The binder covers a patch of the integron gene cassette protein formed by one face of a helix, the end of a neighbouring helix and a short loop. The surface is mostly alanine, valine, leucine and isoleucine, with several acidic side chains among them.

Target sequence: MPTIRIRMTGSREDADTLLTILHGIDGIEHVEEIDDETAYARDDSSSNELTDDNGSELFMIEVLAADRLHGDAVRAVTEVEASLLGAVVEFVDEF

The starting design is a helical minibinder of 63 residues: SSSERIVRFFLRAIRRLIEAAKRRGDRREFERVLRSLKAFVSEVGNEEVEEAFEELEEVVESL

Predicted complex (target, then binder):
Amino acid sequence: MPTIRIRMTGSREDADTLLTILHGIDGIEHVEEIDDETAYARDDSSSNELTDDNGSELFMIEVLAADRLHGDAVRAVTEVEASLLGAVVEFVDEF
Amino acid sequence: SSSERIVRFFLRAIRRLIEAAKRRGDRREFERVLRSLKAFVSEVGNEEVEEAFEELEEVVESL
Repeated sequence: MPTIRIRMTGSREDADTLLTILHGIDGIEHVEEIDDETAYARDDSSSNELTDDNGSELFMIEVLAADRLHGDAVRAVTEVEASLLGAVVEFVDEF
Repeated sequence: SSSERIVRFFLRAIRRLIEAAKRRGDRREFERVLRSLKAFVSEVGNEEVEEAFEELEEVVESL
């Protein structure tokens, strides 16, 4: 069951829009937003990590697809929606 | 069916991308999404999606 990990730079509204679209796709087993604070807490980060880049925020979304075709669809939909929203997305192996 | 819902999402998304491409006018913003879509459109094999994607390609190439 393929796992797609998405890092998105954009607004809260952009991330919510993408999450809503992903939840609407049949064949997606799970969609979850991963908490940034967990990543920061591991890295002695509360004192020196600034991620505010011109008003943009970093969002991390994990998607579990039913099979390879649905995983490919998730990647394509994510790229499409990022382009429409003006957000930047990356597909990563881990957060 | 999930295949029909995926096709419907992509048809809507491609039409929205055509409008965004015309509005923004920056070819480079769409190169990555075109590569991703081309692979998927070929795999799905849906005639309506293929036609919509070809229109998007023509618009982006004209930028």

All structures and outcomes here are computed rather than measured, so read every effect on binding as a prediction. Each mutant is compared with the parent sequence, meaning the best design up to that point, and changes are always made in the binder.

## Mutant 1: R24I

Binder R24, in helix 1, has no contacts we can assign, because the starting design cannot be placed reliably on the target. Consider R24I, which tends to worsen predicted binding. The mutant's placement is also uncertain, so contacts don't explain the loss. Isoleucine branches close to the backbone and may suit this spot poorly.

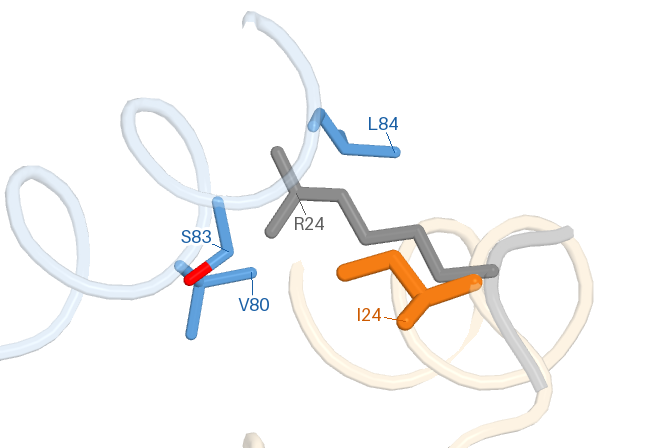
R24I near target V80, S83 and L84, with the old binder laid onto the new pose, the old side chain gray, the new one orange and target residues blue. The close-ups each come from a single predicted structure, whose polar contacts are dashed; the text counts only contacts that most of the models share.

## Mutant 2: F10W

This change enlarges an aromatic residue in binder helix 1 whose partners are still unknown. The prediction for F10W on this target is a probable impairment. No dependable pose emerges, so it is only a guess that tryptophan is too bulky.

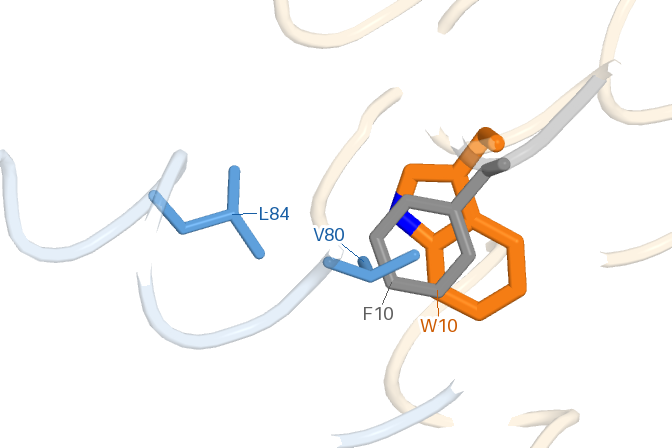
F10W with target V80 and L84, the old binder superposed on the new pose.

## Mutant 3: V33K

Binder V33 lies in helix 2, again without assignable contacts. The V33K variant, modelled with the target, is seemingly a weaker binder. Its docking stays unresolved, though a charged lysine could be costly where a nonpolar side chain needs to be buried.

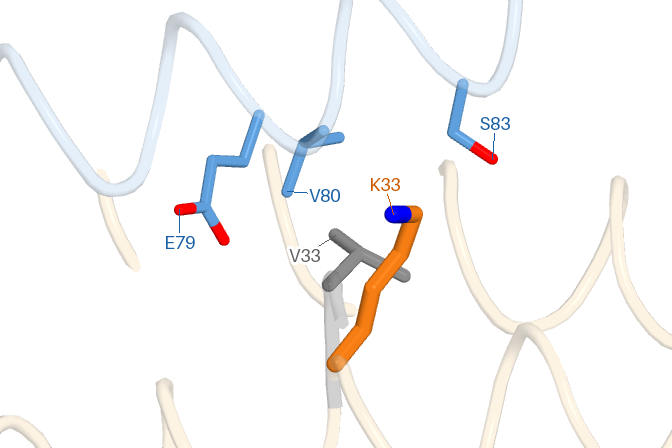
V33K with target E79, V80 and S83.

## Mutant 4: F9A

Here binder helix 1 gives up the ring of F9, whose partners are undefined in the starting design. Where F9A is made, predicted affinity slips. The model again offers no trustworthy contacts, but lost hydrophobic surface is a plausible cause.

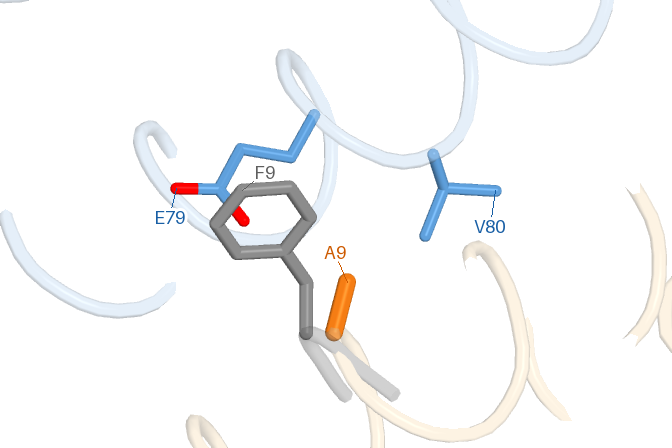
F9A with target E79 and V80, the old binder overlaid on the new pose.

## Mutant 5: E43D

E43D shortens an acidic side chain in binder helix 2 that has no established partner. The predicted outcome is essentially no change in affinity, and the starting design remains the parent sequence. D43 sits near the target's D72, which is also negative. Keeping the same charge may be why the swap matters little.

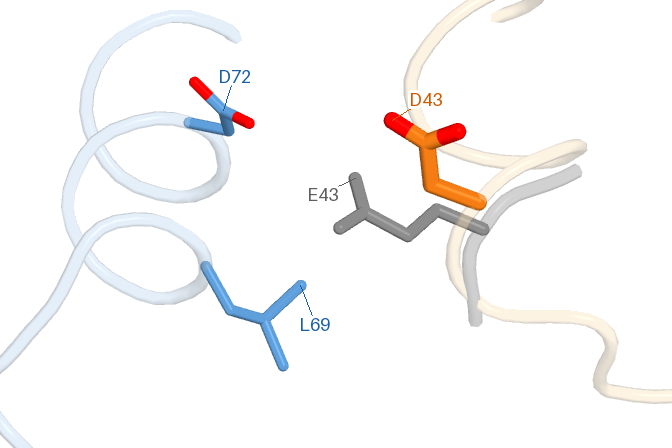
E43D with target L69 and D72.

## Mutant 6: I6L

Binder I6, in helix 1, likewise has no reliable contacts. Consider I6L, which improves predicted binding by a wide margin. L6 rests against target A73. Leucine has the same size as isoleucine but branches farther from the backbone, which probably suits the helix and lets it fit over the small alanine. I6L is carried forward into the parent sequence.

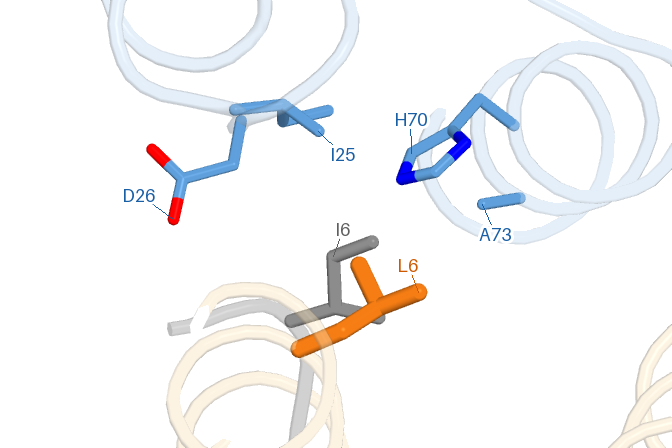
I6L with target I25, D26, H70 and A73.

## Mutant 7: A13Y

Binder A13, in helix 1, only grazes target V80. For A13Y, the modelled verdict is a probable improvement, and a large one. Y13 lies against target V77, V80 and E81 and hydrogen bonds to E81. The ring likely fills space that alanine left empty, while the hydroxyl finds a polar partner.

The surrounding interface shifts too. Binder F9 gains contact with target G24 and I25, and binder E29 with target L84. Binder F10 leaves target A76, and binder R16 loses both its salt bridge to target E81 and its contact with L84, so the gain may reflect the whole rearrangement. The parent sequence now carries I6L and A13Y.

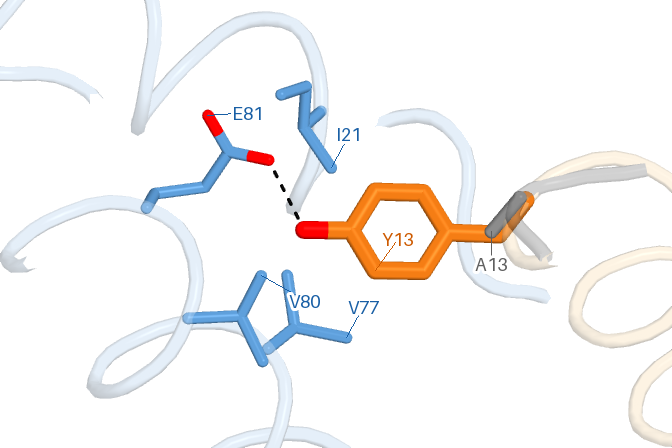
A13Y with target I21, V77, V80 and E81, the old binder superposed on the new pose.

## Mutant 8: I14L

Binder I14, in helix 1, makes no lasting contact with the target. Where I14L is made, computed affinity is preserved. L14 also stays off the interface, which may be why the swap that mattered at position 6 does little here. Neutral changes like this one are not carried forward.

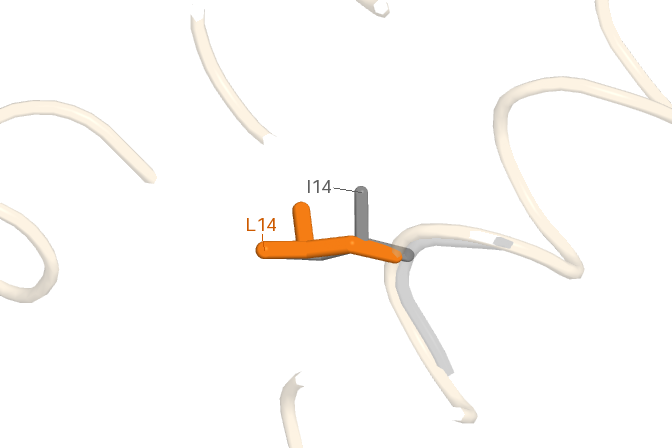
I14L, with no target residue near enough to draw.

## Mutant 9: D26K

D26K reverses the charge of a binder loop residue that has no regular partner on the target. The predicted outcome is about the same affinity. K26 finds no partner either, and is presumably too far from the target's acidic groups to benefit from them.

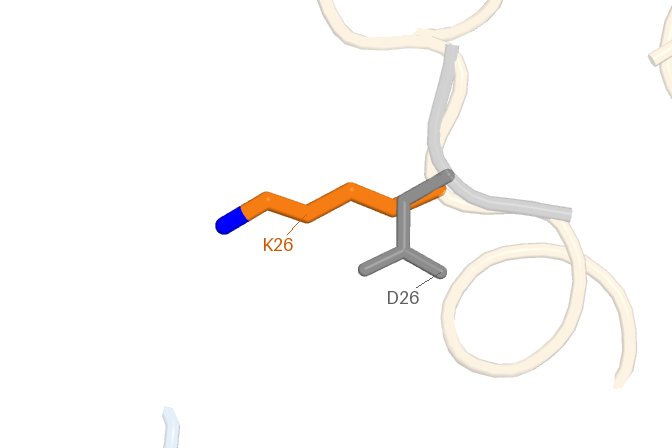
D26K, with no target residue within drawing range.

## Mutant 10: F40Y

Binder F40, in helix 2, nestles among target L69, D72, A73 and A76. Consider F40Y, which tends to weaken binding in the model. Y40 keeps those neighbours and adds a hydrogen bond to the backbone of L69, so the contacts alone don't explain the loss. Stripping water from the hydroxyl and fitting it into a snug site may cost more than the bond returns.

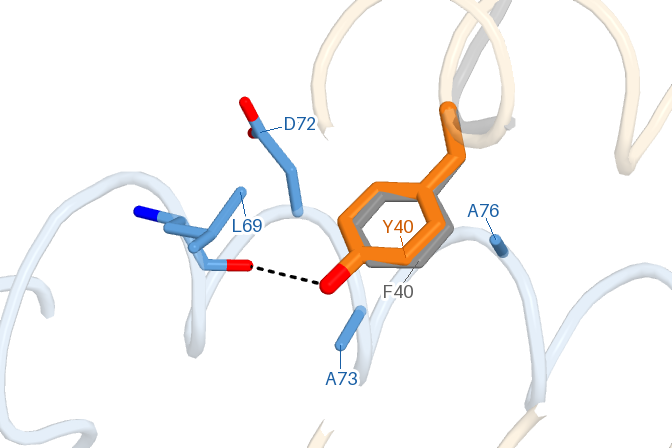
F40Y with target L69, D72, A73 and A76.

## Mutant 11: L37P

Binder L37 meets target V80 from within helix 2. The prediction for L37P is a probable impairment, and a severe one. P37 still touches V80, while binder E29 loses target L84. Proline lacks the backbone NH needed for helical hydrogen bonding, so the likely problem is a bent or destabilized helix.

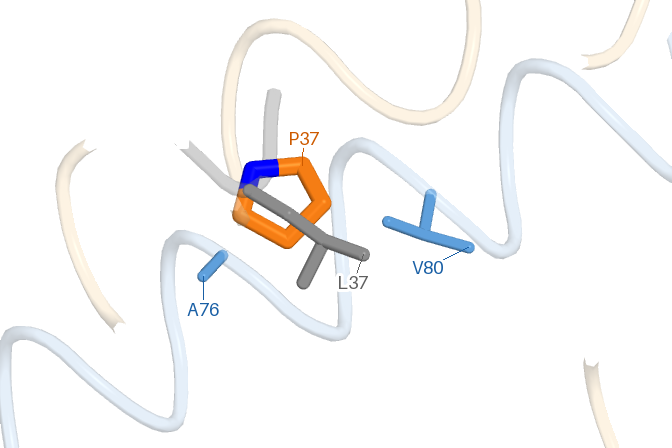
L37P with target A76 and V80.

## Mutant 12: A39E

Binder A39 is in helix 2 but does not consistently touch the target. Modelled in the complex, the A39E variant is seemingly no different as a binder. E39 makes no steady contact either, and probably points into solvent, where a charge is easily accommodated.

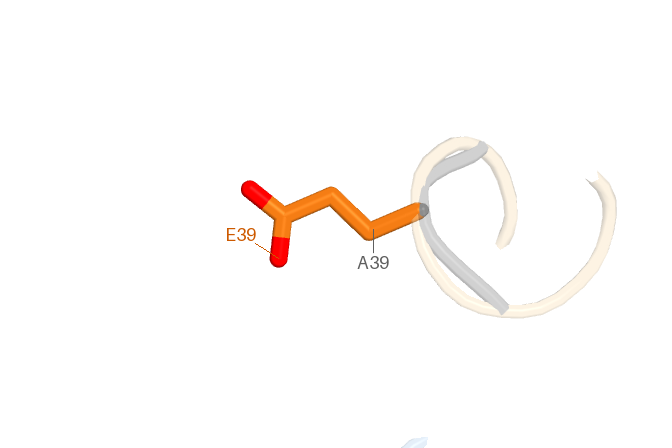
A39E, with no target residue close enough to show.

## Mutant 13: V44A

Binder V44, in helix 2, just brushes target L69. Where V44A is made, expected affinity holds. A44 still brushes L69, although binder F40 loses contact with target A76. Position 44 appears peripheral enough to manage with a smaller side chain.

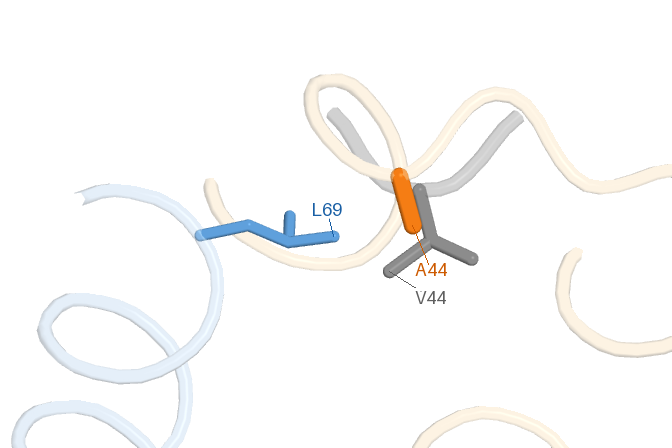
V44A with target L69.

## Mutant 14: E57L

E57L replaces a charge with a hydrophobic group in binder helix 3, at a position with no persistent target contact. The predicted outcome is no appreciable change in affinity. L57 doesn't engage the target either, so the added nonpolar surface presumably has nothing there to bury against.

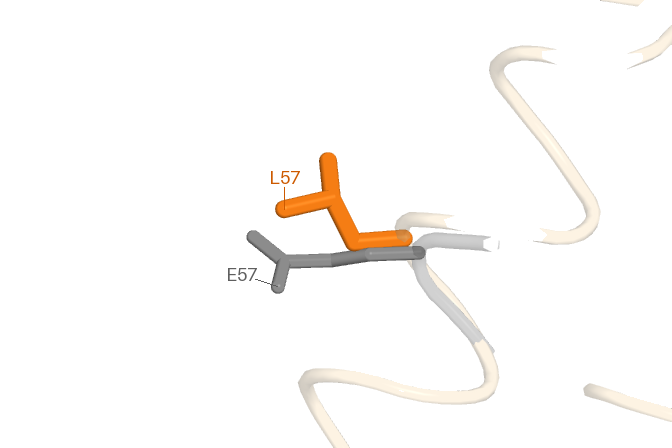
E57L, with no target residue near enough to appear.

## Mutant 15: F10L

In the parent sequence, F10 of binder helix 1 presses on target A73 and V77. Consider F10L, which tends to leave predicted binding alone. L10 has no steady target contact, and binder L6 loses target A73 as well. The contacts don't explain this tolerance. Position 10 may accept shrinking better than enlargement, although F10W was tried in a different background.

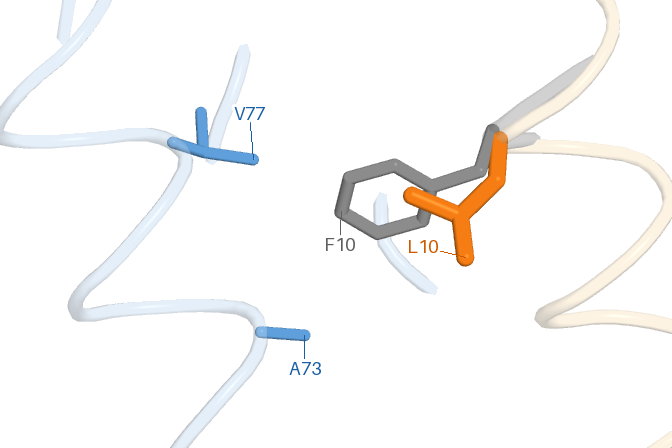
F10L with target A73 and V77.

## Mutant 16: F9L

Binder F9, in helix 1, now covers target G24 and I25, where a helix gives way to a loop. The modelled F9L variant is seemingly a much weaker binder. L9 only skims target I25 and V77.

Elsewhere, binder L6 loses target L69, and target L84 loses both its backbone hydrogen bond from binder R24 and its contact with binder E29. Binder Y13 and L17 now meet L84, and binder F10 meets target A76, apparently without compensating. Glycine leaves the backbone exposed, so a flat ring probably seats there in a way leucine cannot.

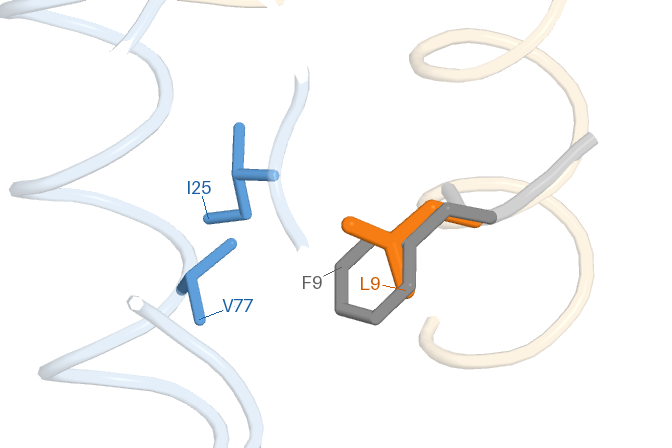
F9L with target I25 and V77, the old binder overlaid on the new pose.

## Mutant 17: F9Y

This change adds a hydroxyl to the same binder ring that lies on target G24 and I25. Where F9Y is made, predicted affinity is preserved. Y9 keeps I25, though not the packing on G24. Taken with the alanine and leucine results, this suggests that an aromatic ring matters more than that particular glycine contact.

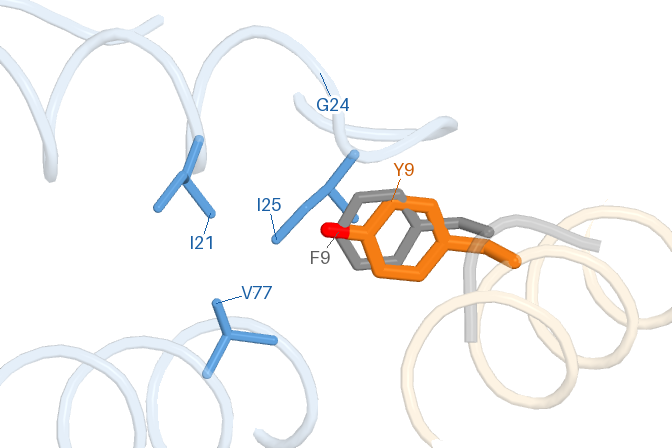
F9Y with target I21, G24, I25 and V77.

## Mutant 18: F30Y

F30Y alters a ring in binder helix 2 that leans on target L84. The predicted outcome is much the same affinity. Y30 still leans on L84, while binder R24 loses its hydrogen bond to that residue's backbone. The ring likely does the same job with or without a hydroxyl.

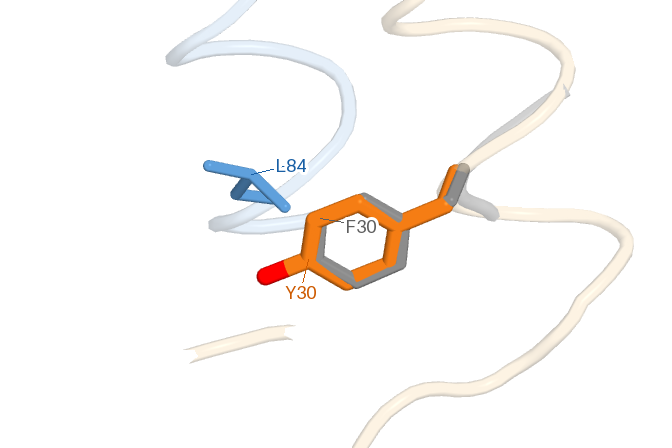
F30Y with target L84.

## Mutant 19: R24M

In the parent sequence, R24 of binder helix 1 donates a hydrogen bond to the backbone of target L84. R24M is computed to be a probable wash. M24 has no stable target contact, so that bond seems dispensable. The earlier loss with isoleucine may reflect its branched shape or the different background.

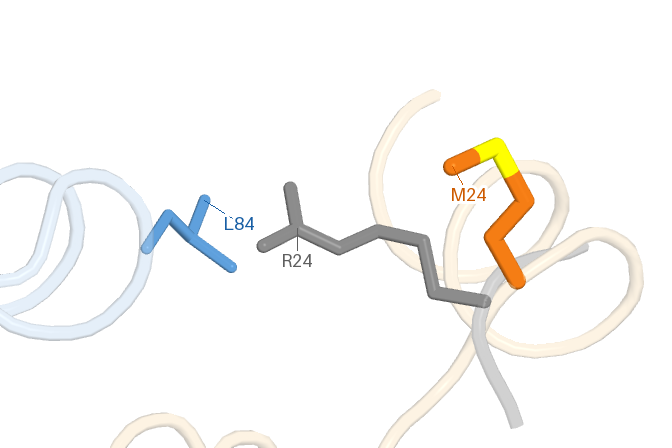
R24M with target L84.

## What this target wants from a binder

The best design overall carries I6L and A13Y. It is predicted to bind far better than the starting design, and its interface is modelled with confidence.

Final sequence: SSSERLVRFFLRYIRRLIEAAKRRGDRREFERVLRSLKAFVSEVGNEEVEEAFEELEEVVESL

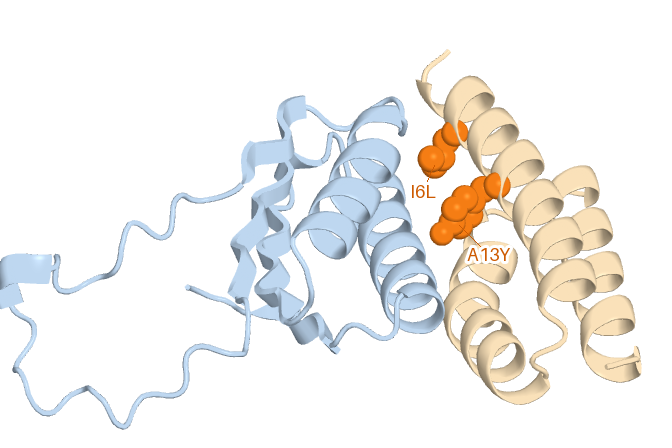
The whole final complex, with the target pale blue, the binder pale orange and the side chains changed by I6L and A13Y as orange spheres.

The predictions favor two intact binder helices laying hydrophobic side chains across the target's nonpolar patch. On helix 1, they favor leucine at position 6 against target L69, H70 and A73, phenylalanine or tyrosine at 9 against target I25, and tyrosine at 13, spanning target V77 and V80 and hydrogen bonding to E81.

On helix 2, they favor phenylalanine over tyrosine at 40, beside target A73 and A76. They also favor keeping binder V33 and L37, both of which meet target V80 in the final model.

Polar contacts at the rim are less clearly important. Binder S2 hydrogen bonds to target H70 and binder R5 forms a salt bridge with target D26, but neither is tested, and the bond from binder R24 appears expendable. The changes tried off the interface, at binder positions 14, 26, 39 and 57, make little predicted difference.

The predictions argue most strongly against leucine at 9 and proline at 37, and plainly against a hydroxyl on the ring at 40. They also disfavor alanine at 9, tryptophan at 10, isoleucine at 24 and lysine at 33, though those results come from designs whose placement on the target is uncertain.